The antibody Fv in this study covered a surface of a 2Fe-2S iron-sulfur cluster binding domain-containing protein from Gloeobacterales that consisted mostly of loops, with a helix alongside. Lysine and arginine side chains lay there among leucine, proline and tyrosine, offering both charge and nonpolar area. All structures and outcomes were computed rather than measured, with effects on binding inferred from the interfaces of predicted complexes.

Target: MTTYTIQLVLPAGTKEIQCESDEYILDAALKNRIKLPYSCKAGVCGTCTAHLEKGTVNQDEQEILDEDEIASGSVQLCVAYPTDNCVIRSHARV

Starting Fv: VH: EVQLVESGGGLVQPGGSLRLSCAASGFTLSDYFMHWVRQAPGKGLEWVASILAYVGYTSYADSVKGRFTISADTSKNTAYLQMNSLRAEDTAVYYCARAEFYFSSGVWTESLAYWGQGTLVTVSS VL: DIQMTQSPSSLSASVGDRVTITCRASQSIIDYLAWYQQKPGKAPKLLIYSASSLQSGVPSRFSGSRSGTDFTLTISSLQPEDFATYYCQQTLDDDYTFGQGTKVEIK

Structure prediction before any mutation:
Amino acid sequence: MTTYTIQLVLPAGTKEIQCESDEYILDAALKNRIKLPYSCKAGVCGTCTAHLEKGTVNQDEQEILDEDEIASGSVQLCVAYPTDNCVIRSHARV
Amino acid sequence: EVQLVESGGGLVQPGGSLRLSCAASGFTLSDYFMHWVRQAPGKGLEWVASILAYVGYTSYADSVKGRFTISADTSKNTAYLQMNSLRAEDTAVYYCARAEFYFSSGVWTESLAYWGQGTLVTVSS
Amino acid sequence: DIQMTQSPSSLSASVGDRVTITCRASQSIIDYLAWYQQKPGKAPKLLIYSASSLQSGVPSRFSGSRSGTDFTLTISSLQPEDFATYYCQQTLDDDYTFGQGTKVEIK
Repeated sequence: MTTYTIQLVLPAGTKEIQCESDEYILDAALKNRIKLPYSCKAGVCGTCTAHLEKGTVNQDEQEILDEDEIASGSVQLCVAYPTDNCVIRSHARV
Repeated sequence: EVQLVESGGGLVQPGGSLRLSCAASGFTLSDYFMHWVRQAPGKGLEWVASILAYVGYTSYADSVKGRFTISADTSKNTAYLQMNSLRAEDTAVYYCARAEFYFSSGVWTESLAYWGQGTLVTVSS
Repeated sequence: DIQMTQSPSSLSASVGDRVTITCRASQSIIDYLAWYQQKPGKAPKLLIYSASSLQSGVPSRFSGSRSGTDFTLTISSLQPEDFATYYCQQTLDDDYTFGQGTKVEIK
């Protein structure tokens, strides 16, 4: 069990949370009262898509991103576990 | 079909308590941000409290902190608003609402897409 | 706290008129603004999300726009069924602040 630091770059500013290695990043953010978009929570609808600017995640459960999207930094926060400290941009796609 | 039905409103004396219920159908309540919004007679809308039961998220307006508690029972698909130490200024119609996230202009935003019919709470001697 | 100042508090207009309602945020809220319509004795109804996007089932005579912290709801040709009170709401932070409302009366 490892705790990672996640910097969330939000429209209103950057916030920092702690996320366990066995905890979805979406769930950790919501528990810390940081609202992030979601719908299905199963990696199939794309509502929870964010951009991983730094760090690494395990998102083996996601079903909608192709290899190029993942390589470009796309992450399905609802099914992503942190595997390192991360910087993640949410609420907007680039 | 998404439906929200509030109940539990009534007449109560100042300092009393009431528990409002918001029964949800057509969706799993614990997966969505649920809100209570109230409207005093002849006045505007005022947000009261929010819950996301999935993770235990709660939030309250300053005017009700320490007196009101929002909760949910996932087995009954129902949200609750426990109102204690009621005051005359708490007199209002109380609405339950379900939020939706919308994508527009490169951002995701939250709006209250579904509303119940409201339940009237009157706090009077 | 983000405050929403809505104007006018009321207005009277004739069927067919163009009606404009404004809402000002006390700080930037980007496009985190919704507009609601409420008829007497009824729950509010979502009209506009994300400042300018029309909710499904809402007539195209309704539109929303943003200029900085100023937001506008426009009814291009007022209809008798548009008699209602209109509210803006910021949704950027956890306080979900509503404007005070604008009552639209049909002459």

Binder residues carry the prefix H: (heavy chain) or L: (light chain), and target residues have none. Numbering is sequential along each chain and follows no antibody scheme. Each mutant was compared with the parent sequence, the best design up to that point.

## Mutant 1

H:L52D and H:T58Y altered CDR-H2, where H:Leu52 rested against Leu30 and Tyr38 and the backbone of H:Thr58 hydrogen-bonded to Arg33. The modelled interface improved, and both substitutions were kept. H:Asp52 hydrogen-bonded to Tyr38, while H:Tyr58 lay against Arg33 and hydrogen-bonded to it. Nearby, H:Tyr54 gained contact with Leu30 and Tyr38, and the H:Ser30 backbone bonded to Lys41. Pairing polar groups while retaining packing probably helped, although neither substitution was tested alone.

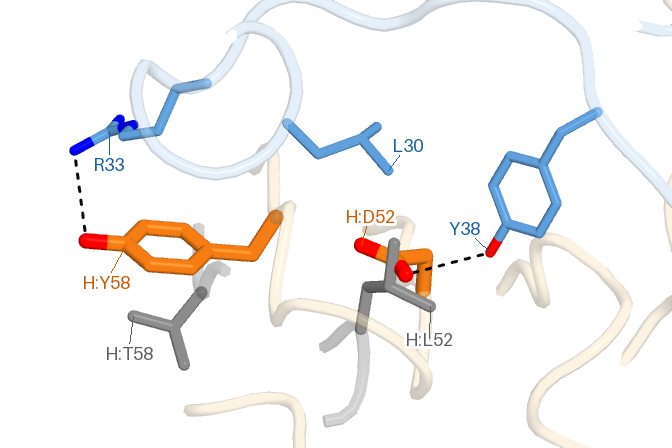
H:L52D and H:T58Y with Leu30, Arg33 and Tyr38, showing old side chains in gray, new ones in orange and target residues in blue. Here and below, any dashes link polar atoms that lie close in one sampled model; the text follows the consensus of the predictions, so the two can differ.

## Mutant 2

H:F33W enlarged a CDR-H1 ring that touched Leu30, Lys35 and Tyr38. The calculation disfavored it. Tryptophan retained only Lys35, and H:Tyr57 lost its contacts with Leu30, Ile34 and Lys35. The indole was probably too bulky for a space shared with that tyrosine.

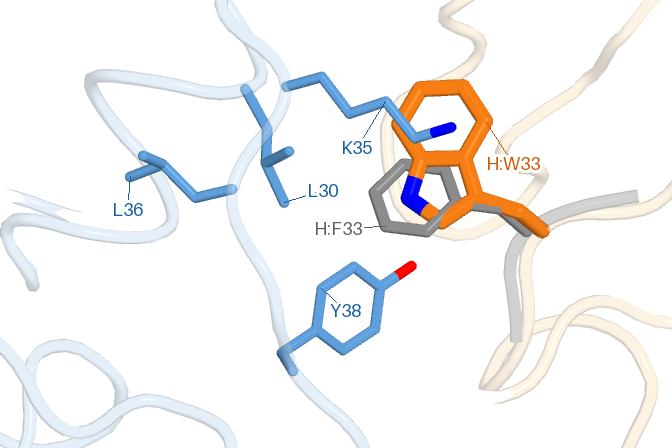
H:F33W beside target Leu30, Lys35, Leu36 and Tyr38.

## Mutant 3

H:D31V and H:D52V replaced two aspartates, the first salt-bridged to Lys41 and the second hydrogen-bonded to Tyr38. This mutant came out behind in the prediction. H:Val31 packed against Lys41 and bonded to Tyr38 through its backbone, but H:Val52 hardly reached Tyr38. The new contacts apparently could not repay the loss of the carboxylate interactions.

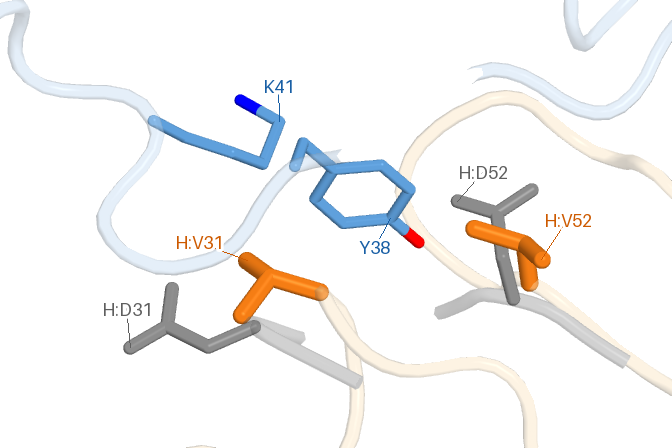
H:D31V and H:D52V with target Tyr38 and Lys41, the old binder superimposed on the new pose.

## Mutant 4

H:Y57F, L:L92Y and L:Y96F were made together. H:Tyr57 had spanned Leu30, Arg33, Ile34 and Lys35; in CDR-L3, L:Leu92 touched Pro11 and Ala12, and L:Tyr96 hydrogen-bonded to Lys35. The modelled interaction got weaker. L:Tyr92 kept the leucine's partners, but L:Phe96 lacked the hydrogen bond and H:Phe57 reached only Arg33 and Lys35. The narrower reach of H:Phe57 was one plausible cause.

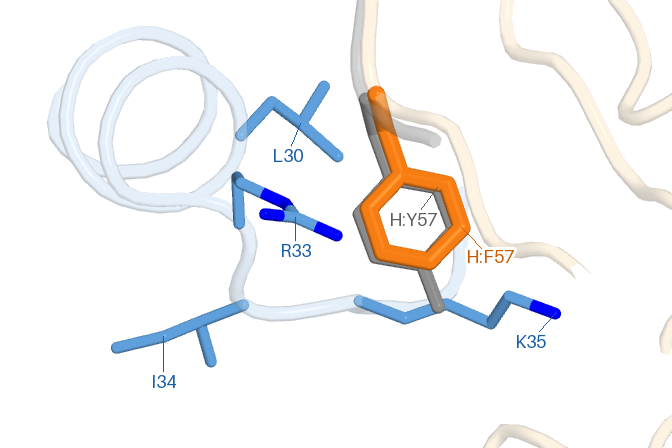
H:Y57F with target Leu30, Arg33, Ile34 and Lys35.

## Mutant 5

H:S50R lengthened a CDR-H2 serine that grazed Lys35, and L:L92F replaced the leucine on Pro11 and Ala12. The pair was strongly disfavored by the calculation, which yielded no reliable pose. Arginine may have crowded or repelled Lys35, but no contacts were available to support this.

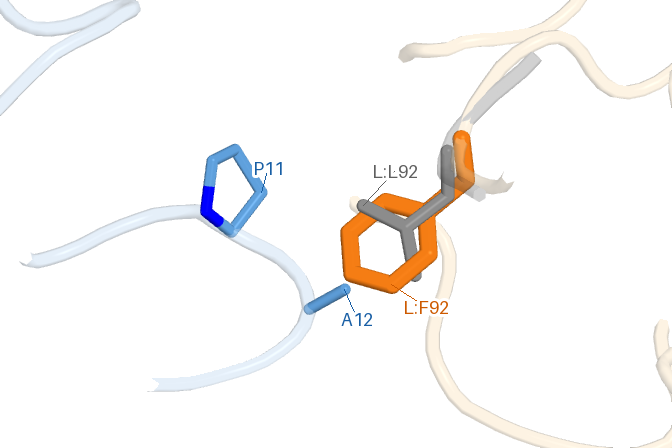
L:L92F next to target Pro11 and Ala12.

## Mutant 6

This mutant combined H:Y32H, H:Y54L and L:L92M. H:Tyr32 only brushed Tyr38 and Ser39, and L:Leu92 met Pro11 and Ala12, whereas H:Tyr54 hydrogen-bonded to Asp27 and packed against it, Leu30, Tyr38 and Lys41. The mutant fell far behind in the prediction and could not be placed with confidence. Removing the ring and hydroxyl of H:Tyr54 was a likely, though unisolated, cause.

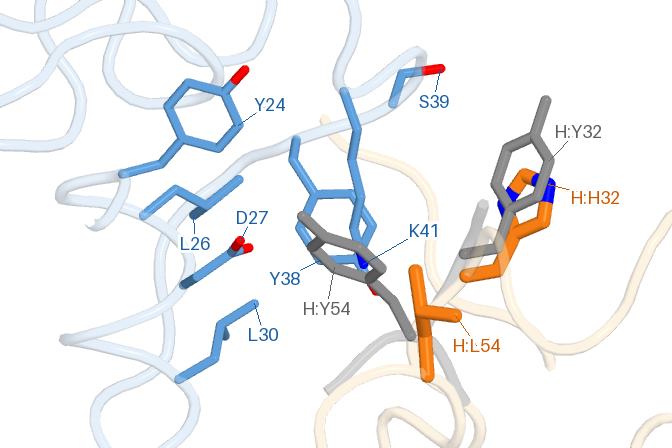
H:Y54L and H:Y32H among target residues including Asp27, Leu30, Tyr38, Ser39 and Lys41.

## Mutant 7

H:Y57D put a carboxylate in place of the ring covering Leu30 and Arg33 through Lys35, while L:I30F changed a CDR-L1 residue with no steady contact. The calculation heavily disfavored the result, and the pose was uncertain. Although the neighboring target residues were basic, a short acid presumably could not replace the tyrosine's packing.

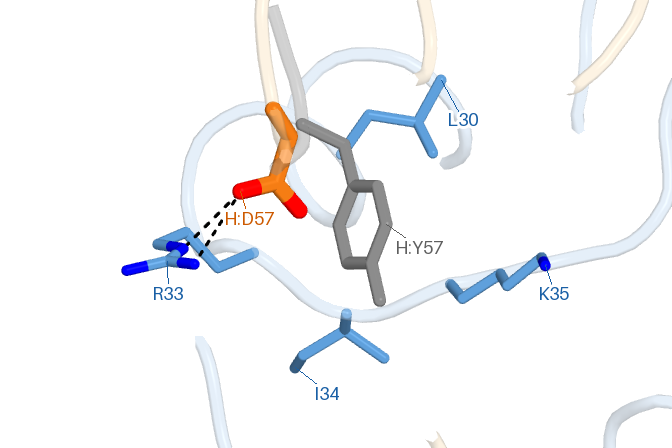
H:Y57D near target Leu30, Arg33, Ile34 and Lys35.

## Mutant 8

In CDR-H3, H:F101L replaced a ring lying on Pro37 and Thr47, and H:E110L replaced a glutamate salt-bridged to Lys35. The design came out far behind in the prediction, without a trustworthy pose. Leucine offers neither a flat face nor a charge, and either loss could have been responsible.

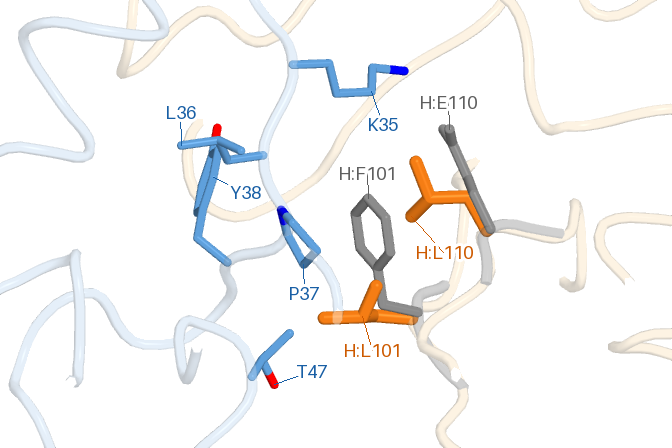
H:F101L and H:E110L overlaid on the earlier pose, with target Lys35 through Tyr38 and Thr47.

## Mutant 9

L:L92S alone shortened the side chain that contacted Pro11 and Ala12. It was sharply disfavored by the calculation, and no dependable complex emerged. This small nonpolar contact seemed to matter more than its size suggested, perhaps because it steadied the light chain on the target.

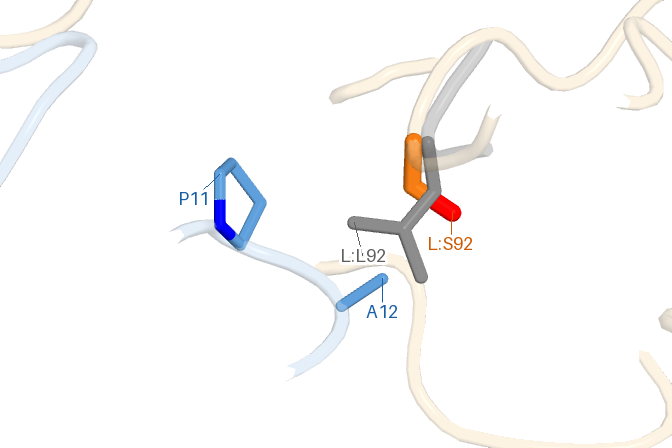
L:L92S opposite target Pro11 and Ala12.

## Mutant 10

H:F101W enlarged the CDR-H3 ring on Pro37 and Thr47. The modelled interaction grew stronger, and the mutant became the parent sequence. H:Trp101 kept both partners and added Lys35, Leu36 and His91, although H:Trp108 lost contact with Gly46. This site, unlike that of H:Phe33, apparently had room for an indole, which could bridge several target loop segments.

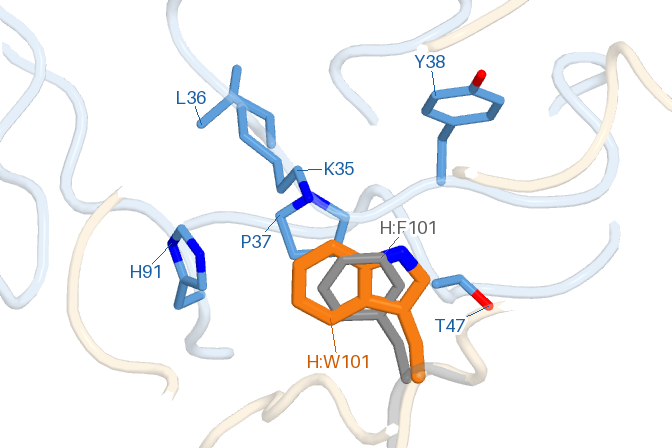
H:F101W with target Lys35 through Tyr38, Thr47 and His91.

## Mutant 11

H:Y57L exchanged the tyrosine on Leu30, Arg33, Ile34 and Lys35 for an aliphatic residue. The modelled interface deteriorated. Leucine held only Arg33 and Lys35; H:Phe33 also lost Leu30, and H:Val55 lost Asp27 and Lys31. Hydrophobicity alone seemed insufficient, and the tyrosine may have helped seat its neighbors against the helix.

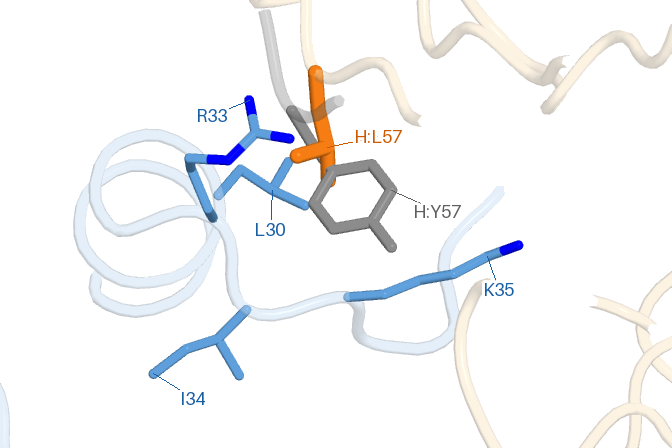
H:Y57L beside target Leu30, Arg33, Ile34 and Lys35.

## Mutant 12

H:Y54D replaced the tyrosine contacting Asp27, Leu30, Tyr38 and Lys41, and L:I30F altered a residue that now skimmed Pro11. The modelled interaction became much weaker. H:Asp54 and H:Asp52 formed salt bridges to Lys41, but H:Ser30 and H:Asp31 lost their bonds to it; L:Phe30 remained marginal. The lysine had thus changed partners, and the likely costs were the lost ring and an added negative charge near Asp27.

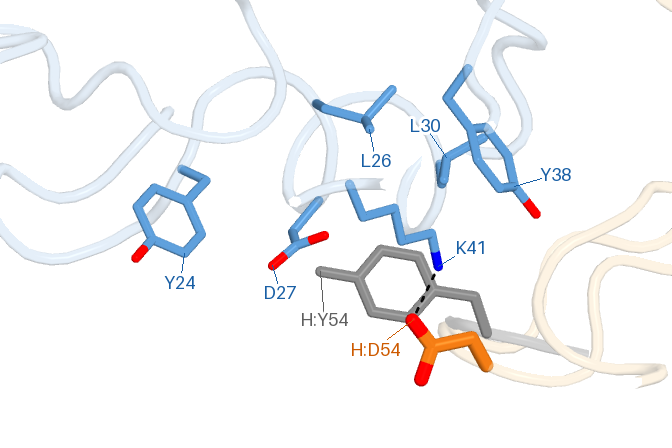
H:Y54D among target residues including Asp27, Leu30, Tyr38 and Lys41.

## Mutant 13

H:D31N neutralized the aspartate paired with Lys41, and H:S50R replaced the serine at the edge of Lys35. The modelled interface deteriorated markedly. H:Asn31 touched Ser39 and offered Lys41 a hydrogen bond in place of the salt bridge, while H:Arg50 scarcely met the target. H:Tyr54, H:Val55 and H:Tyr57 all lost some packing. Both mutants containing H:Arg50 fared badly, suggesting that it disturbed CDR-H2, but it was never tested alone.

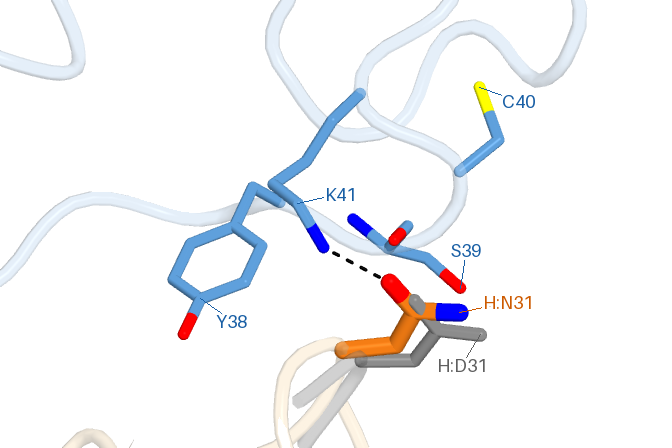
H:D31N with target Tyr38, Ser39, Cys40 and Lys41.

## Mutant 14

H:Y57N placed a small amide where tyrosine covered Leu30 and Arg33 through Lys35. It came out behind in the prediction. Asparagine touched Arg33 and hydrogen-bonded to the Ile34 backbone, but H:Phe33 lost Leu30 and H:Val55 lost Asp27. The new bond was apparently worth less than the ring's broad surface.

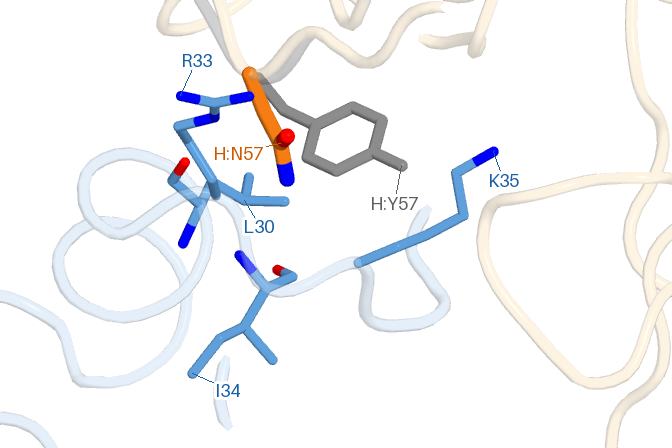
H:Y57N facing target Leu30, Arg33, Ile34 and Lys35.

## Mutant 15

H:A99E added an acid at a CDR-H3 position without steady contact, and H:W101F reverted the tryptophan spanning Lys35, Leu36, Pro37, Thr47 and His91. The calculation disfavored the combination. H:Glu99 formed a salt bridge with Lys35, but H:Phe101 missed Leu36 and His91, and H:Glu110 no longer packed against Lys35. The extra ion pair probably failed to offset the smaller ring.

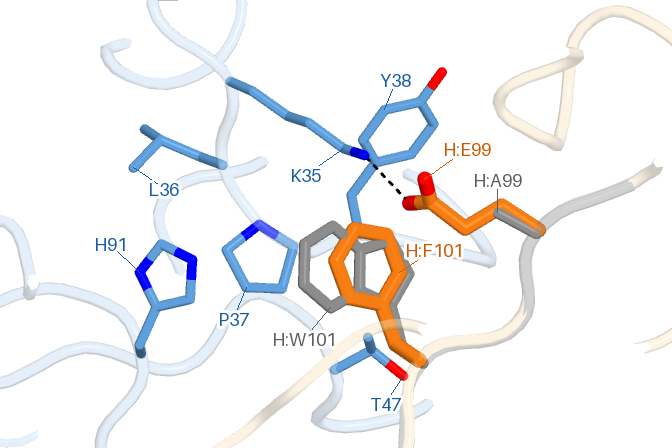
H:W101F and H:A99E with target Lys35 through Tyr38, Thr47 and His91.

## Mutant 16

H:F103Y added a hydroxyl to the CDR-H3 ring on Arg93, and L:Y96F removed the hydroxyl bonded to Lys35. The mutant came out ahead in the prediction, and both substitutions were carried forward. H:Tyr103 stayed on Arg93, L:Phe96 made little contact with Lys35, and L:Asp94 now packed against that lysine. The L:Tyr96 hydrogen bond was therefore dispensable here, although the contacts did not reveal which substitution supplied the gain.

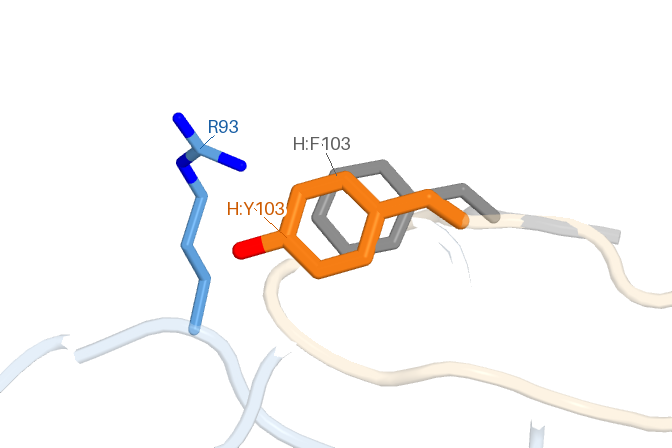
H:F103Y beside target Arg93.

## Mutant 17

H:A99G, H:V107I and L:T91S made small changes in the CDR3 loops. H:Val107 grazed His91, and the other two residues had no persistent target contact. The calculation favored the set, which entered the parent sequence. The new residues were no more engaged than the old, and H:Glu110 lost its packing on Lys35 while keeping the salt bridge. These contacts did not explain the gain; a change in loop conformation was one possibility.

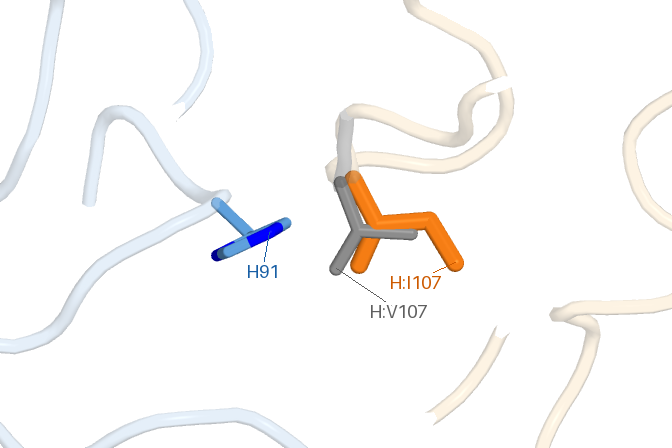
H:V107I near target His91.

## Mutant 18

H:Y57D and H:W101L replaced the tyrosine on Leu30 and Arg33 through Lys35 and the tryptophan on Lys35 through Pro37, Thr47 and His91. The mutant finished far behind in the prediction, with no credible pose. Removing two broad aromatic contacts was the probable cause, in keeping with earlier substitutions at both positions.

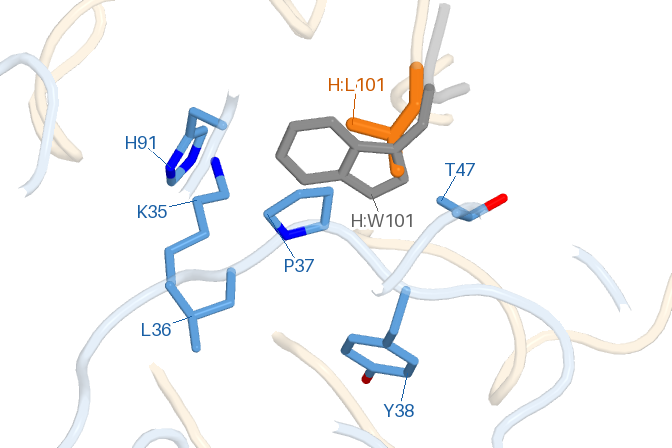
H:W101L with target Lys35 through Tyr38, Thr47 and His91.

## The resulting design

Mutant 17 was the best design overall and came out far ahead of the starting Fv, with a confidently predicted interface. It carried H:L52D, H:T58Y, H:A99G, H:F101W, H:F103Y, H:V107I, L:T91S and L:Y96F.

Final Fv: VH: EVQLVESGGGLVQPGGSLRLSCAASGFTLSDYFMHWVRQAPGKGLEWVASIDAYVGYYSYADSVKGRFTISADTSKNTAYLQMNSLRAEDTAVYYCARGEWYYSSGIWTESLAYWGQGTLVTVSS VL: DIQMTQSPSSLSASVGDRVTITCRASQSIIDYLAWYQQKPGKAPKLLIYSASSLQSGVPSRFSGSRSGTDFTLTISSLQPEDFATYYCQQSLDDDFTFGQGTKVEIK

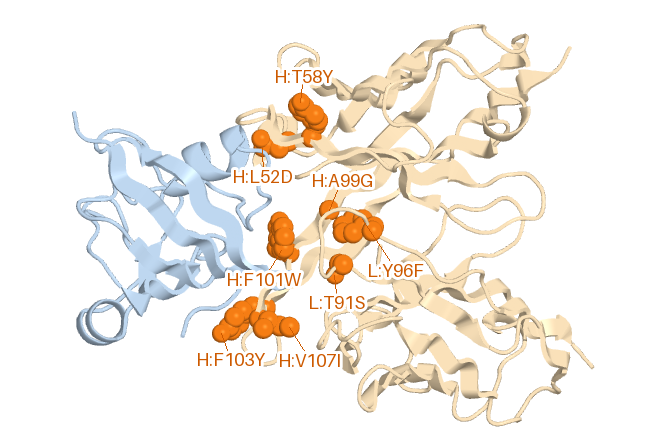
The final complex, with the target pale blue, the binder pale orange and side chains that differ from the start as orange spheres.

Against this target, the predictions favored aromatic side chains sized to their sites. H:Tyr54 and H:Tyr57 joined the helix around Leu30 to the following loop, and the space at H:Phe33 suited phenylalanine better than tryptophan. The site around Pro37, Thr47 and His91 preferred the larger H:Trp101, alongside the unaltered H:Trp108 and its backbone hydrogen bond to His91. H:Tyr58 and H:Tyr103 lay against Arg33 and Arg93, and the nonpolar L:Leu92 covered Pro11 and Ala12.

The favored designs also placed acids at particular partners: H:Asp31 at Lys41, H:Asp52 at Tyr38 and H:Glu110 at Lys35. The predictions argued against shrinking the rings at heavy-chain positions 54, 57 and 101, against serine in place of L:Leu92 and, less certainly, against arginine in place of H:Ser50. Despite the basic character of this surface, no mutant that gave up aromatic area while adding an acid was favored by the calculation.